# Antibody mutants against a DUF4259 domain protein

An aspartate sits in a loop just past the end of a helix, its charged side chain flanked in sequence by a leucine and an isoleucine. It marks the site on the target, a DUF4259 domain-containing protein from Actinomycetota.

Target sequence: MSDWNPKDPEALTTRYDLADWSVDDRADVAAALADAEIAHSWDGSELLVAQDTEQVVDAILDEIEDELDNHEDGDDESGEDNITEYELDEWSEGERKQLCDMLDNLDIGYRWDGTMLLVPIGVEAIVDSCLDSIDSRGVTFVDDNN

Starting antibody Fv: VH: QVQLQESGPGLVKPSETLSLTCTVSGFSISDNPWHWVRQAPGKGLEWLGVIFVGHPLTYNTPFTSRLTISVDTSKNQFSLKLSSVTAADTAVYYCARGANSDSAHWGQGTLVTVSS VL: EIVLTQSPDFQSVTPKEKVTITCRASQSVSDFLHWYQQKPDQSPKLLIKHASELLSGIPSRFSGSGSGTDFTLTINSLEAEDAATYYCQQKWSLLRTFGQGTKLEIK

Structure prediction before any mutation:
């Protein structure tokens, strides 16, 4: 429905409560709806669609839900396919902090899992340059640059 | 002290190019990422793009064909050009420093009206 | 593109009441979710960074929580000066995005 507006109080809208679904599964729903050219919106963990698309949306959700029933693993599915990992357990705490300062200055998203650095896919060249800079600071004997 | 100041014409005719400059003091333009954000009257914030000297530019998808962000390091300035403007491009335009999630460094904003 | 959906779009609130605003991301942004306050004719003001870290000088009645896709901004005991529009922003992706905004008004 090309004129459906979920913020219009008179819009005919169907809501699905997906609070129990992982972020990856909700992303799969969004991708499947986009592939089917079904307009949708989110209100918290609720999926909103035009009422007349309900049958198609039901089929998509049922297919994805069947896959959920076959999986018992509680893996962190929050975007792990979009993450690159760097193991930095051999670095000092000071070196890891220096890296964080550089990434913050570059406005780069990252997360730590212990000594493992997790970054979004697409920033690897920038992160690699930072890592090389810190290694070169120690190896290049940064005093020579002064 | 870091300060950002937007400057440029407040009125632009349809189909022409909107051109704004952000003058930065307190930090070197080459050492930080710099953003443009806009807000149409009565509407929400819309991120336009980022420039960091030595790194690839990133533009918000709807603007990839019309938007150019550039830097003049000798003047410690960065600039926005938006081509083929329409009334929909009427907005307050903000420049901002993008380091360390501490985006407390925003310009005051400048209104650009697109009108005949 | 990471879409951020805020709820509600608008809320009229009595002073001293607790206000809760939610922001939901279409995919995980870890804790790279930030909250801004914007009063009329002013630049946005960063209140909370990384989901829960209150910036210096921001009143302690503001707090944030969440990680991944679901985030909450809470104002305990609303003050009249808190009437503003609030935006969430993710900085996980290089393509930054904002929520559509939540306007709070005082009754």
């Amino acid at each position: 429905m090309s004129d459906w507006n979920p913020k219009d109080p008179e819009a005919l809208t169907t809501r699905y409560d997906l609070a129990d679904w992982s972020v990856d599964d909700r992303a799969d729903v969004a991708a499947a709806l986009a592939d089917a050219e079904i307009a949708h919106s989110w209100d918290g963990s609720e999926l909103l669609v035009a009422q007349d698309t309900e049958q198609v949306v039901d089929a998509i959700l049922d297919e994805i839900e069947d896959e959920l029933d076959n999986h018992e693993d509680g893996d962190d599915e929050s975007g792990e396919d979009n993450i690159t990992e760097y193991e930095l357990d051999e670095w000092s705490e000071g070196e890891r902090k220096q890296l964080c300062d550089m990434l913050d200055n570059l406005d780069i998203g990252y997360r730590w899992d212990g000594t493992m650095l997790l970054v979004p896919i697409g920033v690897e060249a920038i992160v690699d340059s930072c890592l090389d800079s810190i290694d070169s600071r120690g190896v290049t004997f940064v005093d020579d640059n002064n | 002290q870091v300060q950002l100041q937007e400057s440029g014409p407040g009125l632009v005719k349809p189909s022409e190019t909107l051109s704004l400059t952000c003058t930065v003091s307190g930090f070197s333009i080459s050492d930080n990422p710099w953003h443009w954000v806009r807000q149409a009257p009565g509407k929400g914030l819309e991120w336009l793009g980022v420039i960091f000297v030595g790194h690839p530019l990133t533009y918000n998808t709807p603007f990839t064909s019309r938007l150019t962000i550039s830097v003049d390091t000798s003047k410690n300035q960065f600039s926005l050009k938006l081509s083929s403007v329409t009334a929909a491009d009427t907005a307050v335009y903000y420049c901002a420093r993008g380091a360390n999630s501490d985006s407390a460094h925003w310009g005051q904003g400048t209104l650009v009206t697109v009108s005949s | 593109e990471i879409v951020l959906t805020q709820s509600p779009d608008f809320q009229s609130v009595t002073p001293k009441e607790k206000v809760t605003i939610t922001c939901r991301a279409s995919q995980s942004v870890s804790d790279f979710l930030h909250w801004y306050q914007q009063k009329p004719d002013q630049s946005p003001k960063l209140l909370i960074k990384h989901a829960s870290e209150l910036l210096s000088g921001i009143p302690s009645r503001f707090s944030g929580s969440g990680s991944g896709t679901d985030f909450t901004l809470t104002i305990n005991s609303l003050e009249a000066e808190d009437a503003a529009t609030y935006y969430c922003q993710q900085k996980w992706s290089l393509l930054r995005t904002f929520g559509q905004g939540t306007k709070l008004e005082i009754k």

All structures here are predictions, and every change in binding is calculated from them, not measured. Antibody residues carry HC (heavy chain) or LC (light chain), and residues without a prefix belong to the target. Numbering is sequential along each chain.

At the start, the aspartate, D107, forms salt bridges with LC K91 and LC R96. LC F32 and LC W92 lie against G109 and Y110, while HC P33 and HC F52 meet L106. Each mutant is built from and compared with the template, the best design so far.

## LC F32→L and LC L94→V

This pair is disfavored by the calculation. In the template, LC F32 in CDR-L1 covers G109 and Y110, and LC L94 in CDR-L3 meets V123. Smaller side chains may loosen both patches, but the mutant cannot be placed reliably on the target.

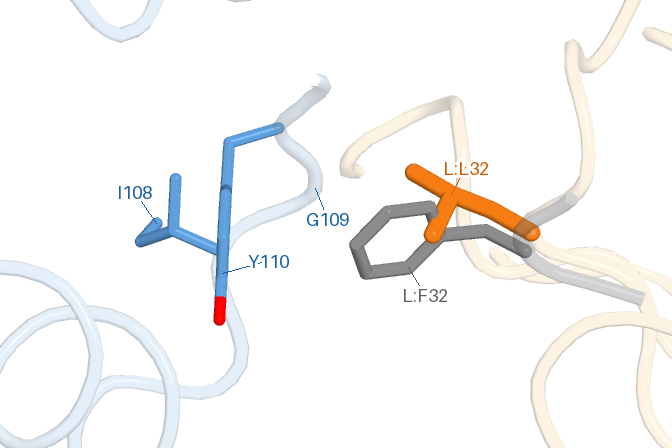
LC F32→L is overlaid on the template's pose near G109 and Y110, with the old side chain gray, the new one orange and target residues blue. Throughout, dashed lines are the polar contacts of just the one model drawn; the discussion ignores those that don't recur across predictions.

## LC K91→P and LC W92→L

The calculation disfavors these CDR-L3 mutations. Proline cannot keep the salt bridge to D107, and leucine is much smaller than the tryptophan spanning I83, G109, Y110 and P120. Either loss could matter, though the new arrangement is uncertain.

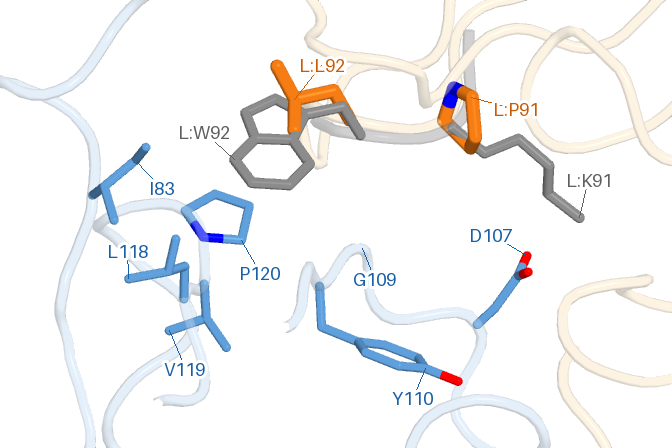
LC K91→P and LC W92→L are laid onto the template's pose beside I83, D107, Y110 and P120.

## HC N100→D and LC L94→K

Adding these two charges is disfavored. HC N100 in CDR-H3 shares a backbone hydrogen bond with D104, which might repel an aspartate, and lysine puts a charge where leucine meets nonpolar V123. With no dependable model of the complex, both explanations remain inferences.

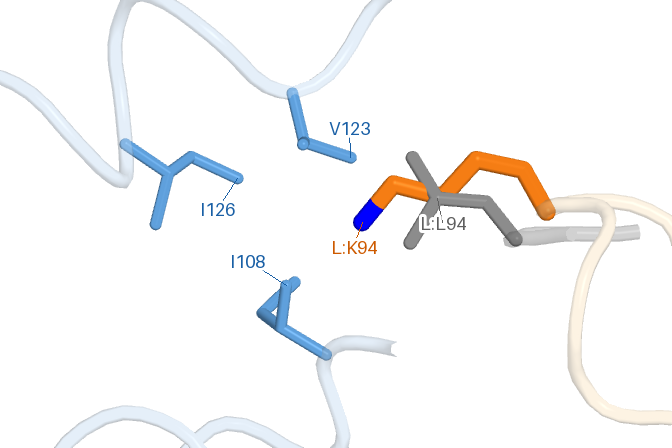
LC L94→K appears in the template's pose with I108, V123 and I126.

## LC S28→G

This single CDR-L1 mutation is disfavored by the calculation. The serine only grazes S78, and the mutant's placement is unresolved, so contacts do not explain the result. Glycine may make the loop too flexible.

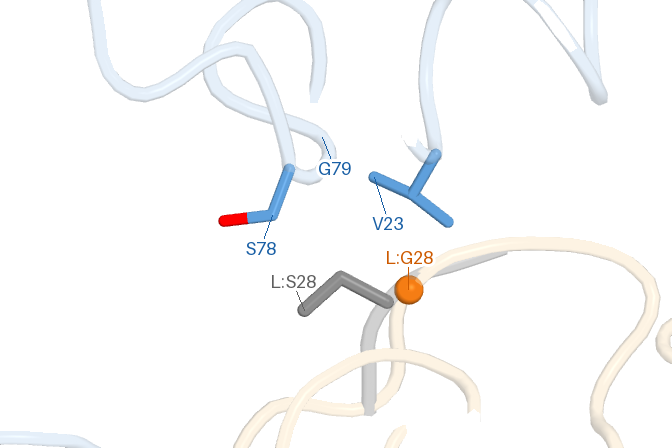
LC S28→G is overlaid on the template's pose near S78 and G79.

## LC F32→Y and LC W92→F

The calculation disfavors this exchange of aromatics. Both original rings rest on G109 and Y110; one gains a hydroxyl, and the other shrinks and loses its ring NH. No reliable pose emerges, suggesting that aromatic character alone is insufficient.

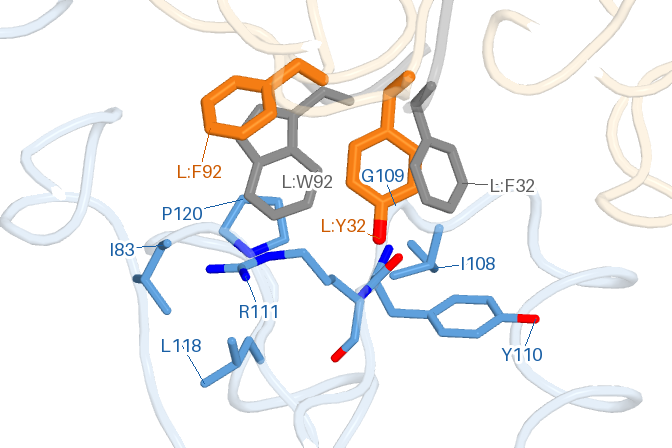
LC F32→Y and LC W92→F are set in the template's pose by I83, G109, Y110 and R111.

## LC K91→M and LC W92→F

This mutant is disfavored. Methionine approximates lysine's length without the charge that pairs with D107, and phenylalanine offers less surface to the patch around I83 and P120. The new contacts are uncertain, and the two effects cannot be separated.

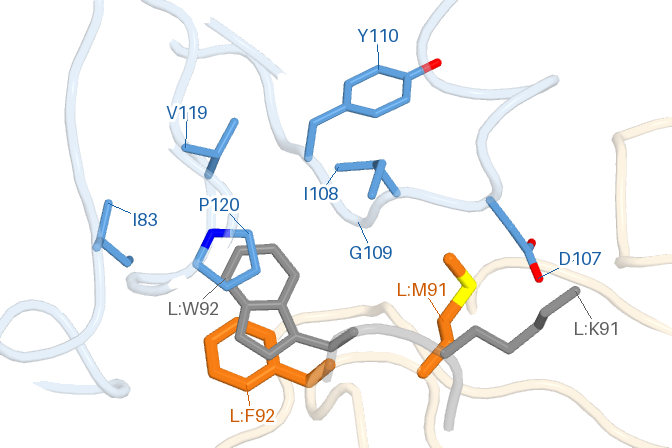
LC K91→M and LC W92→F are laid onto the template's pose near I83, D107 and P120.

## LC Q27→W and LC W92→Y

Together these are disfavored by the calculation. LC Q27 in CDR-L1 only brushes N82, so a bulky ring there may find little to hold. Tyrosine may also cover less than LC W92 does, but the predicted complex is too uncertain to check.

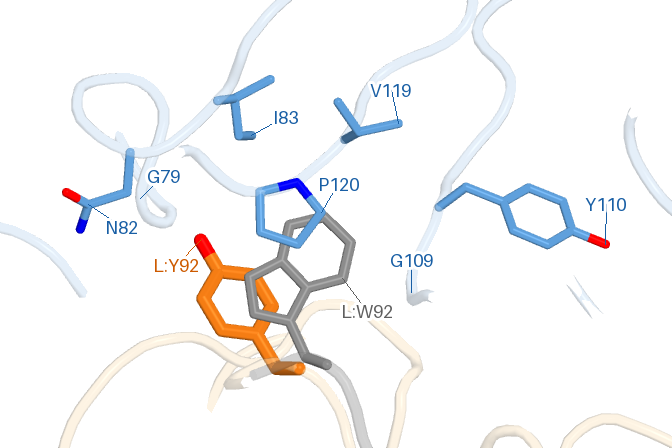
LC W92→Y appears in the template's pose among N82, I83, Y110 and P120.

## HC F52→Q and LC F32→H

Replacing both phenylalanines is disfavored. HC F52 in CDR-H2 lies against L106, and LC F32 against G109 and Y110. The more polar replacements are plausibly costlier to bury, although the mutant has no trustworthy pose.

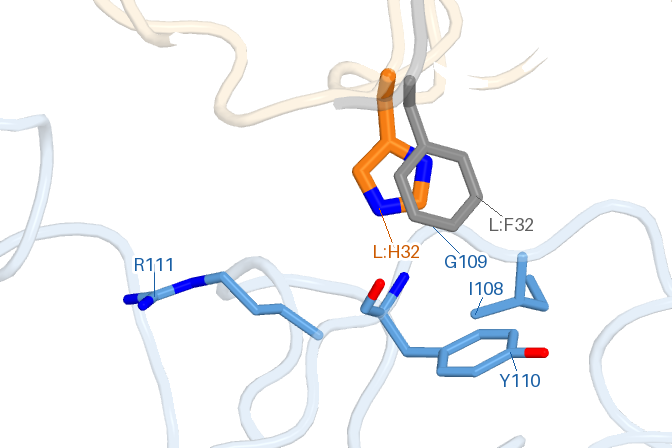
LC F32→H is overlaid on the template's pose beside G109, Y110 and R111.

## LC F32→W and LC W92→Y

The calculation disfavors this combination, leaving the starting design as the template. The larger of the two rings over G109 and Y110 now comes from CDR-L1. The complex is poorly defined, but the result suggests that where the bulk sits matters.

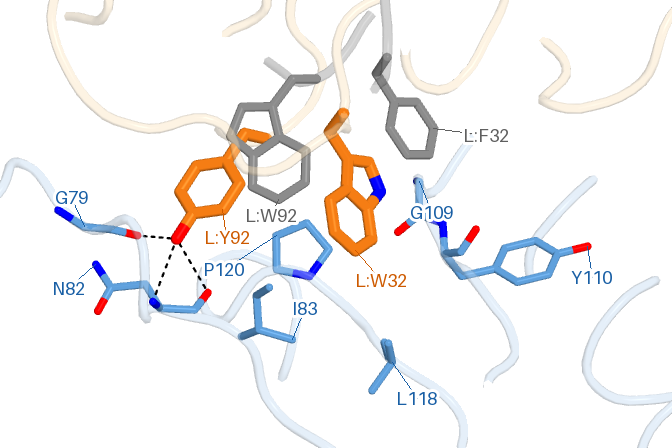
LC F32→W and LC W92→Y are shown with I83, G109, Y110 and P120.

## HC H55→Y and LC S30→L

This pair is favored by the calculation and becomes the template. In CDR-H2, the histidine's contact with I126 gives way to tyrosine contacts with M102, L106 and C130. In CDR-L1, a serine that skims R111 becomes a leucine resting on I83.

The antibody shifts, adding a hydrogen bond from the LC S28 backbone to N82. R111 gains a salt bridge with LC D31 and a contact with LC F32. Better nonpolar coverage probably helps, though neither mutation can take the credit alone.

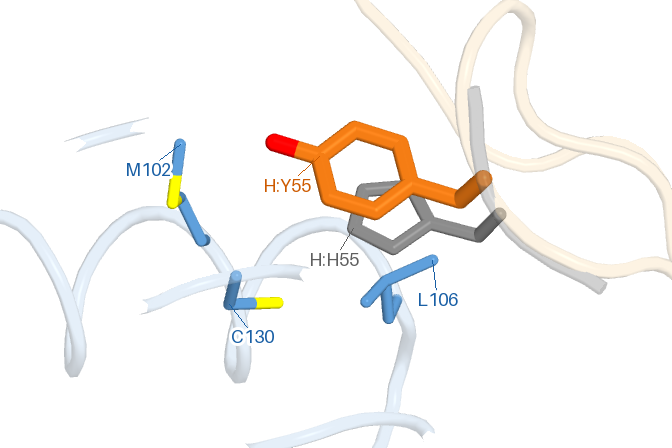
HC H55→Y is shown with M102, L106 and C130, the old binder laid onto the new pose.

## LC K91→R and LC S93→N

The calculation favors these mutations, and both carry forward. Arginine keeps the salt bridge to D107, and its broad guanidinium group may suit the carboxylate better. LC N93 lightly touches P120, where serine had no steady partner. As the pose adjusts, HC Y55 reaches I126 and HC N100 loses its backbone hydrogen bond with D104, so the source of the gain is unclear.

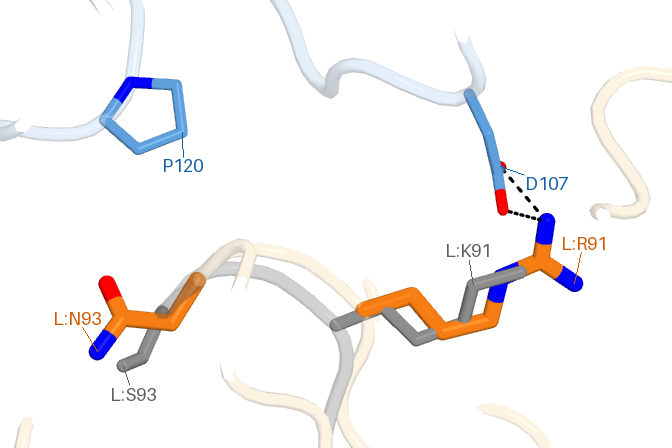
LC K91→R and LC S93→N appear beside D107 and P120, with the old binder overlaid on the new pose.

## LC L94→F and LC R96→N

This mutant is strongly disfavored. LC R96 holds D107 through both a salt bridge and a hydrogen bond to its backbone, an arrangement that short, neutral asparagine cannot reproduce. That loss is a likely cause, but phenylalanine may also crowd V123, and no reliable structure distinguishes the two.

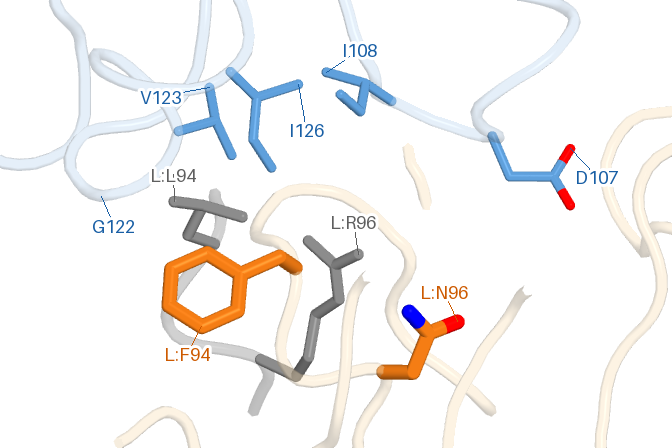
LC L94→F and LC R96→N are shown near D107, I108 and V123.

## HC D31→S and HC P33→A

These CDR-H1 mutations are favored and join the template. Serine brushes N105 and L106, where aspartate brushed only N105. Alanine keeps proline's contact with L106 and gives up the one with D107.

In the shifted pose, HC N32 hydrogen-bonds to the N105 backbone, HC F52 reaches I126, and HC N100 regains its backbone bond with D104. Removing proline may let the loop settle, and shedding a negative charge may help near an acidic site.

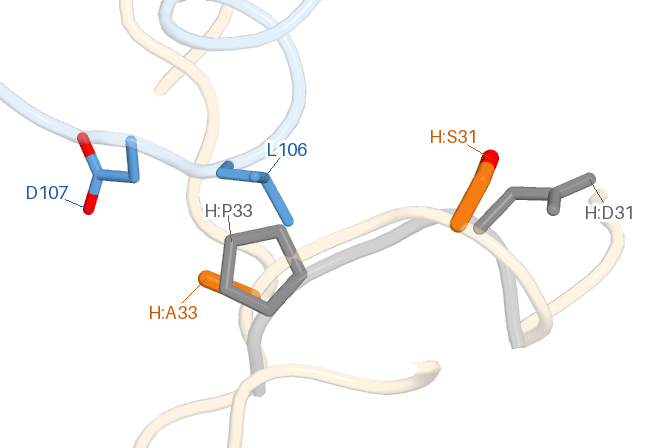
HC D31→S and HC P33→A appear with L106 and D107, the old binder laid onto the new pose.

## HC A33→M and HC G98→N

The calculation disfavors this pair by a wide margin. Methionine still meets L106, while asparagine keeps glycine's faint contact with D107 but not with N105. The antibody moves, and D107 loses a hydrogen bond from HC H35 and packing from HC N100. HC Y55 leaves L106 and hydrogen-bonds to S129. The added bulk seems to displace useful neighboring contacts.

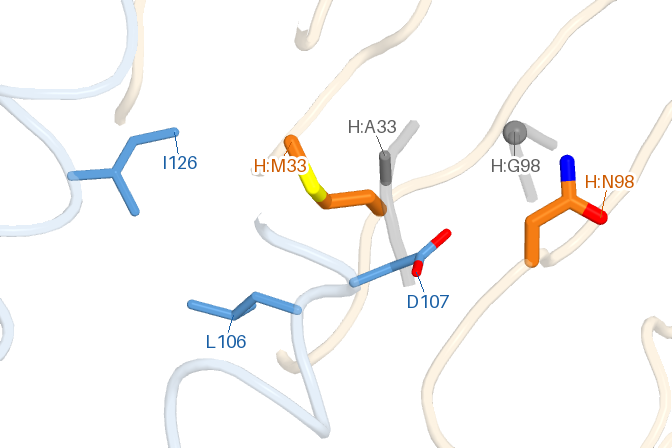
HC A33→M and HC G98→N are shown with L106, D107 and I126.

## HC A99→H

Histidine at this CDR-H3 position is favored by the calculation and is kept. Alanine only skims D104, N105 and D107, whereas histidine lies against D104 and N105 and hydrogen-bonds to the latter. The pose shifts, adding a backbone hydrogen bond between HC A33 and N105. The gain belongs to this mutation alone, probably because a polar ring fills space beside the polar end of the helix.

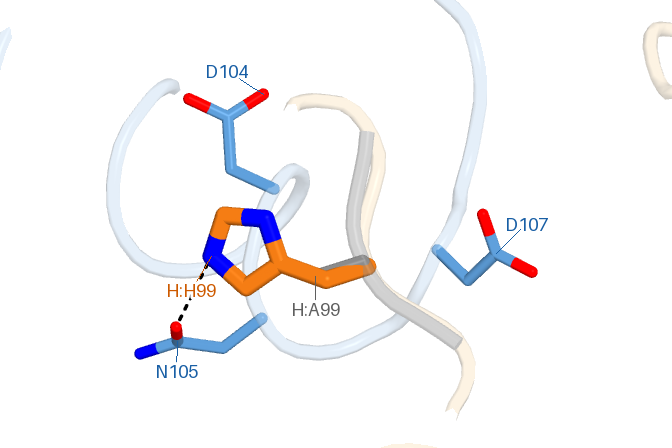
HC A99→H appears beside D104, N105 and D107, with the old binder overlaid on the new pose.

## HC N32→S and HC G98→N

The calculation is essentially indifferent to this pair, so the template stays. Serine loses the hydrogen bond to the N105 backbone and only grazes N105 and L106, while HC N98 settles against D107. A shift brings HC F52 to I108 and LC L94 to G122, and gains and losses may cancel.

HC G98→N is tolerated here, which points toward methionine as the trouble in its earlier pairing, although the templates differ.

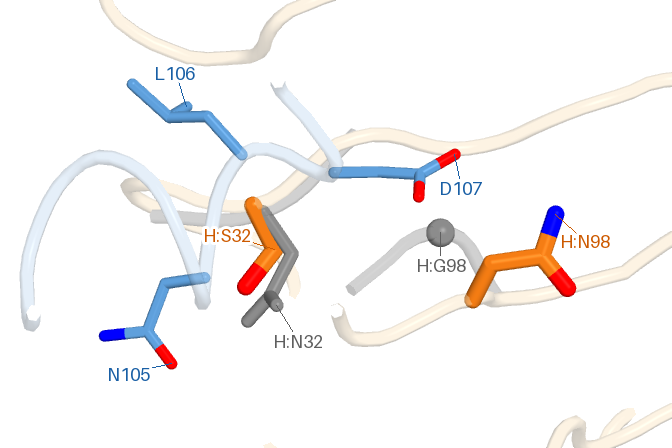
HC N32→S and HC G98→N are shown with N105, L106 and D107, the old binder laid onto the new pose.

## HC H99→A and LC W92→F

This combination is heavily disfavored. Alanine surrenders histidine's contacts with D104 and N105. Phenylalanine touches N82, I83 and P120, but lacks tryptophan's hydrogen bond to the N82 backbone and its reach to G109, Y110 and V119.

New contacts do not compensate: HC F52 meets I108, LC F32 meets P120, and HC R97 hydrogen-bonds to N105. Reverting the histidine undoes an isolated gain, and the smaller LC ring probably adds to the cost.

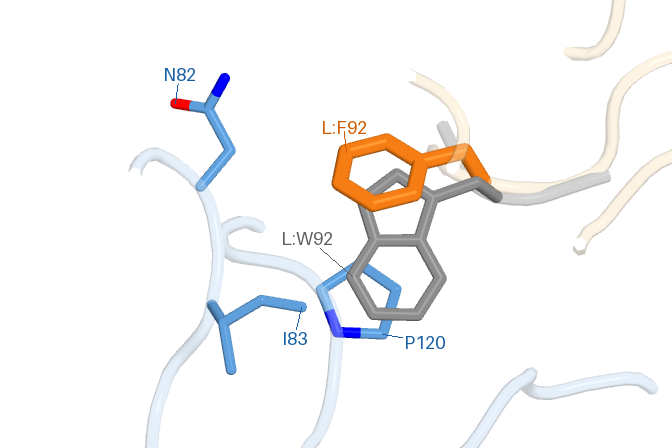
LC W92→F appears with N82, I83 and P120, the old binder overlaid on the new pose.

## The resulting design

The best design overall is the template reached with HC A99→H. It also carries HC D31→S, HC P33→A, HC H55→Y, LC S30→L, LC K91→R and LC S93→N. The calculation strongly favors it over the start, and its interface is predicted with confidence.

Final sequence: VH: QVQLQESGPGLVKPSETLSLTCTVSGFSISSNAWHWVRQAPGKGLEWLGVIFVGYPLTYNTPFTSRLTISVDTSKNQFSLKLSSVTAADTAVYYCARGHNSDSAHWGQGTLVTVSS VL: EIVLTQSPDFQSVTPKEKVTITCRASQSVLDFLHWYQQKPDQSPKLLIKHASELLSGIPSRFSGSGSGTDFTLTINSLEAEDAATYYCQQRWNLLRTFGQGTKLEIK

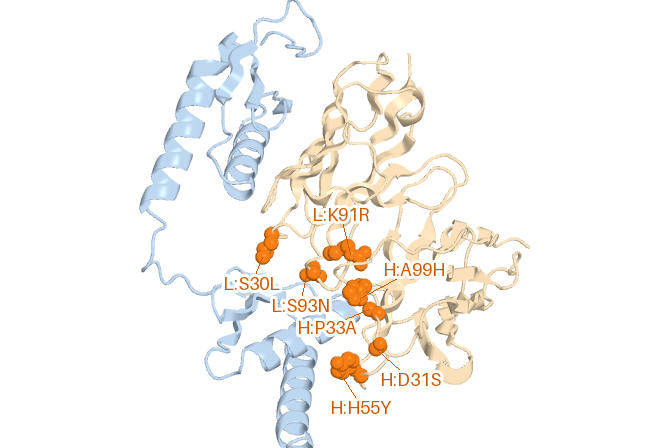
The whole final complex shows the target in pale blue, the binder in pale orange and side chains that differ from the start as orange spheres.

## What this target wants from a binder

The predictions favor positive charge and hydrogen bonds around D107, supplied by LC R91, LC R96 and HC H35. At neighboring D104 and N105, they favor polar partners: HC H99, HC N100, HC N32 and the backbone of a small residue at HC position 33.

On either side, the favored designs offer aromatic and nonpolar surface. LC W92 spans I83, G109, Y110, V119 and P120 while bonding to the N82 backbone, with LC F32 alongside. HC F52, HC Y55 and HC L57 together cover L106, I126 and C130, and LC L94 meets V123. Farther out, HC Y59 hydrogen-bonds to the G122 backbone and LC R24 pairs with D35.

The predictions disfavor mutants that remove a positive partner of D107, replace LC W92, LC F32 or LC L94, put methionine at HC position 33, or put glycine at LC position 28. Most of this evidence comes from paired mutations, so it supports the overall pattern more firmly than any single rule: a charged and polar center, flanked by closely fitted rings.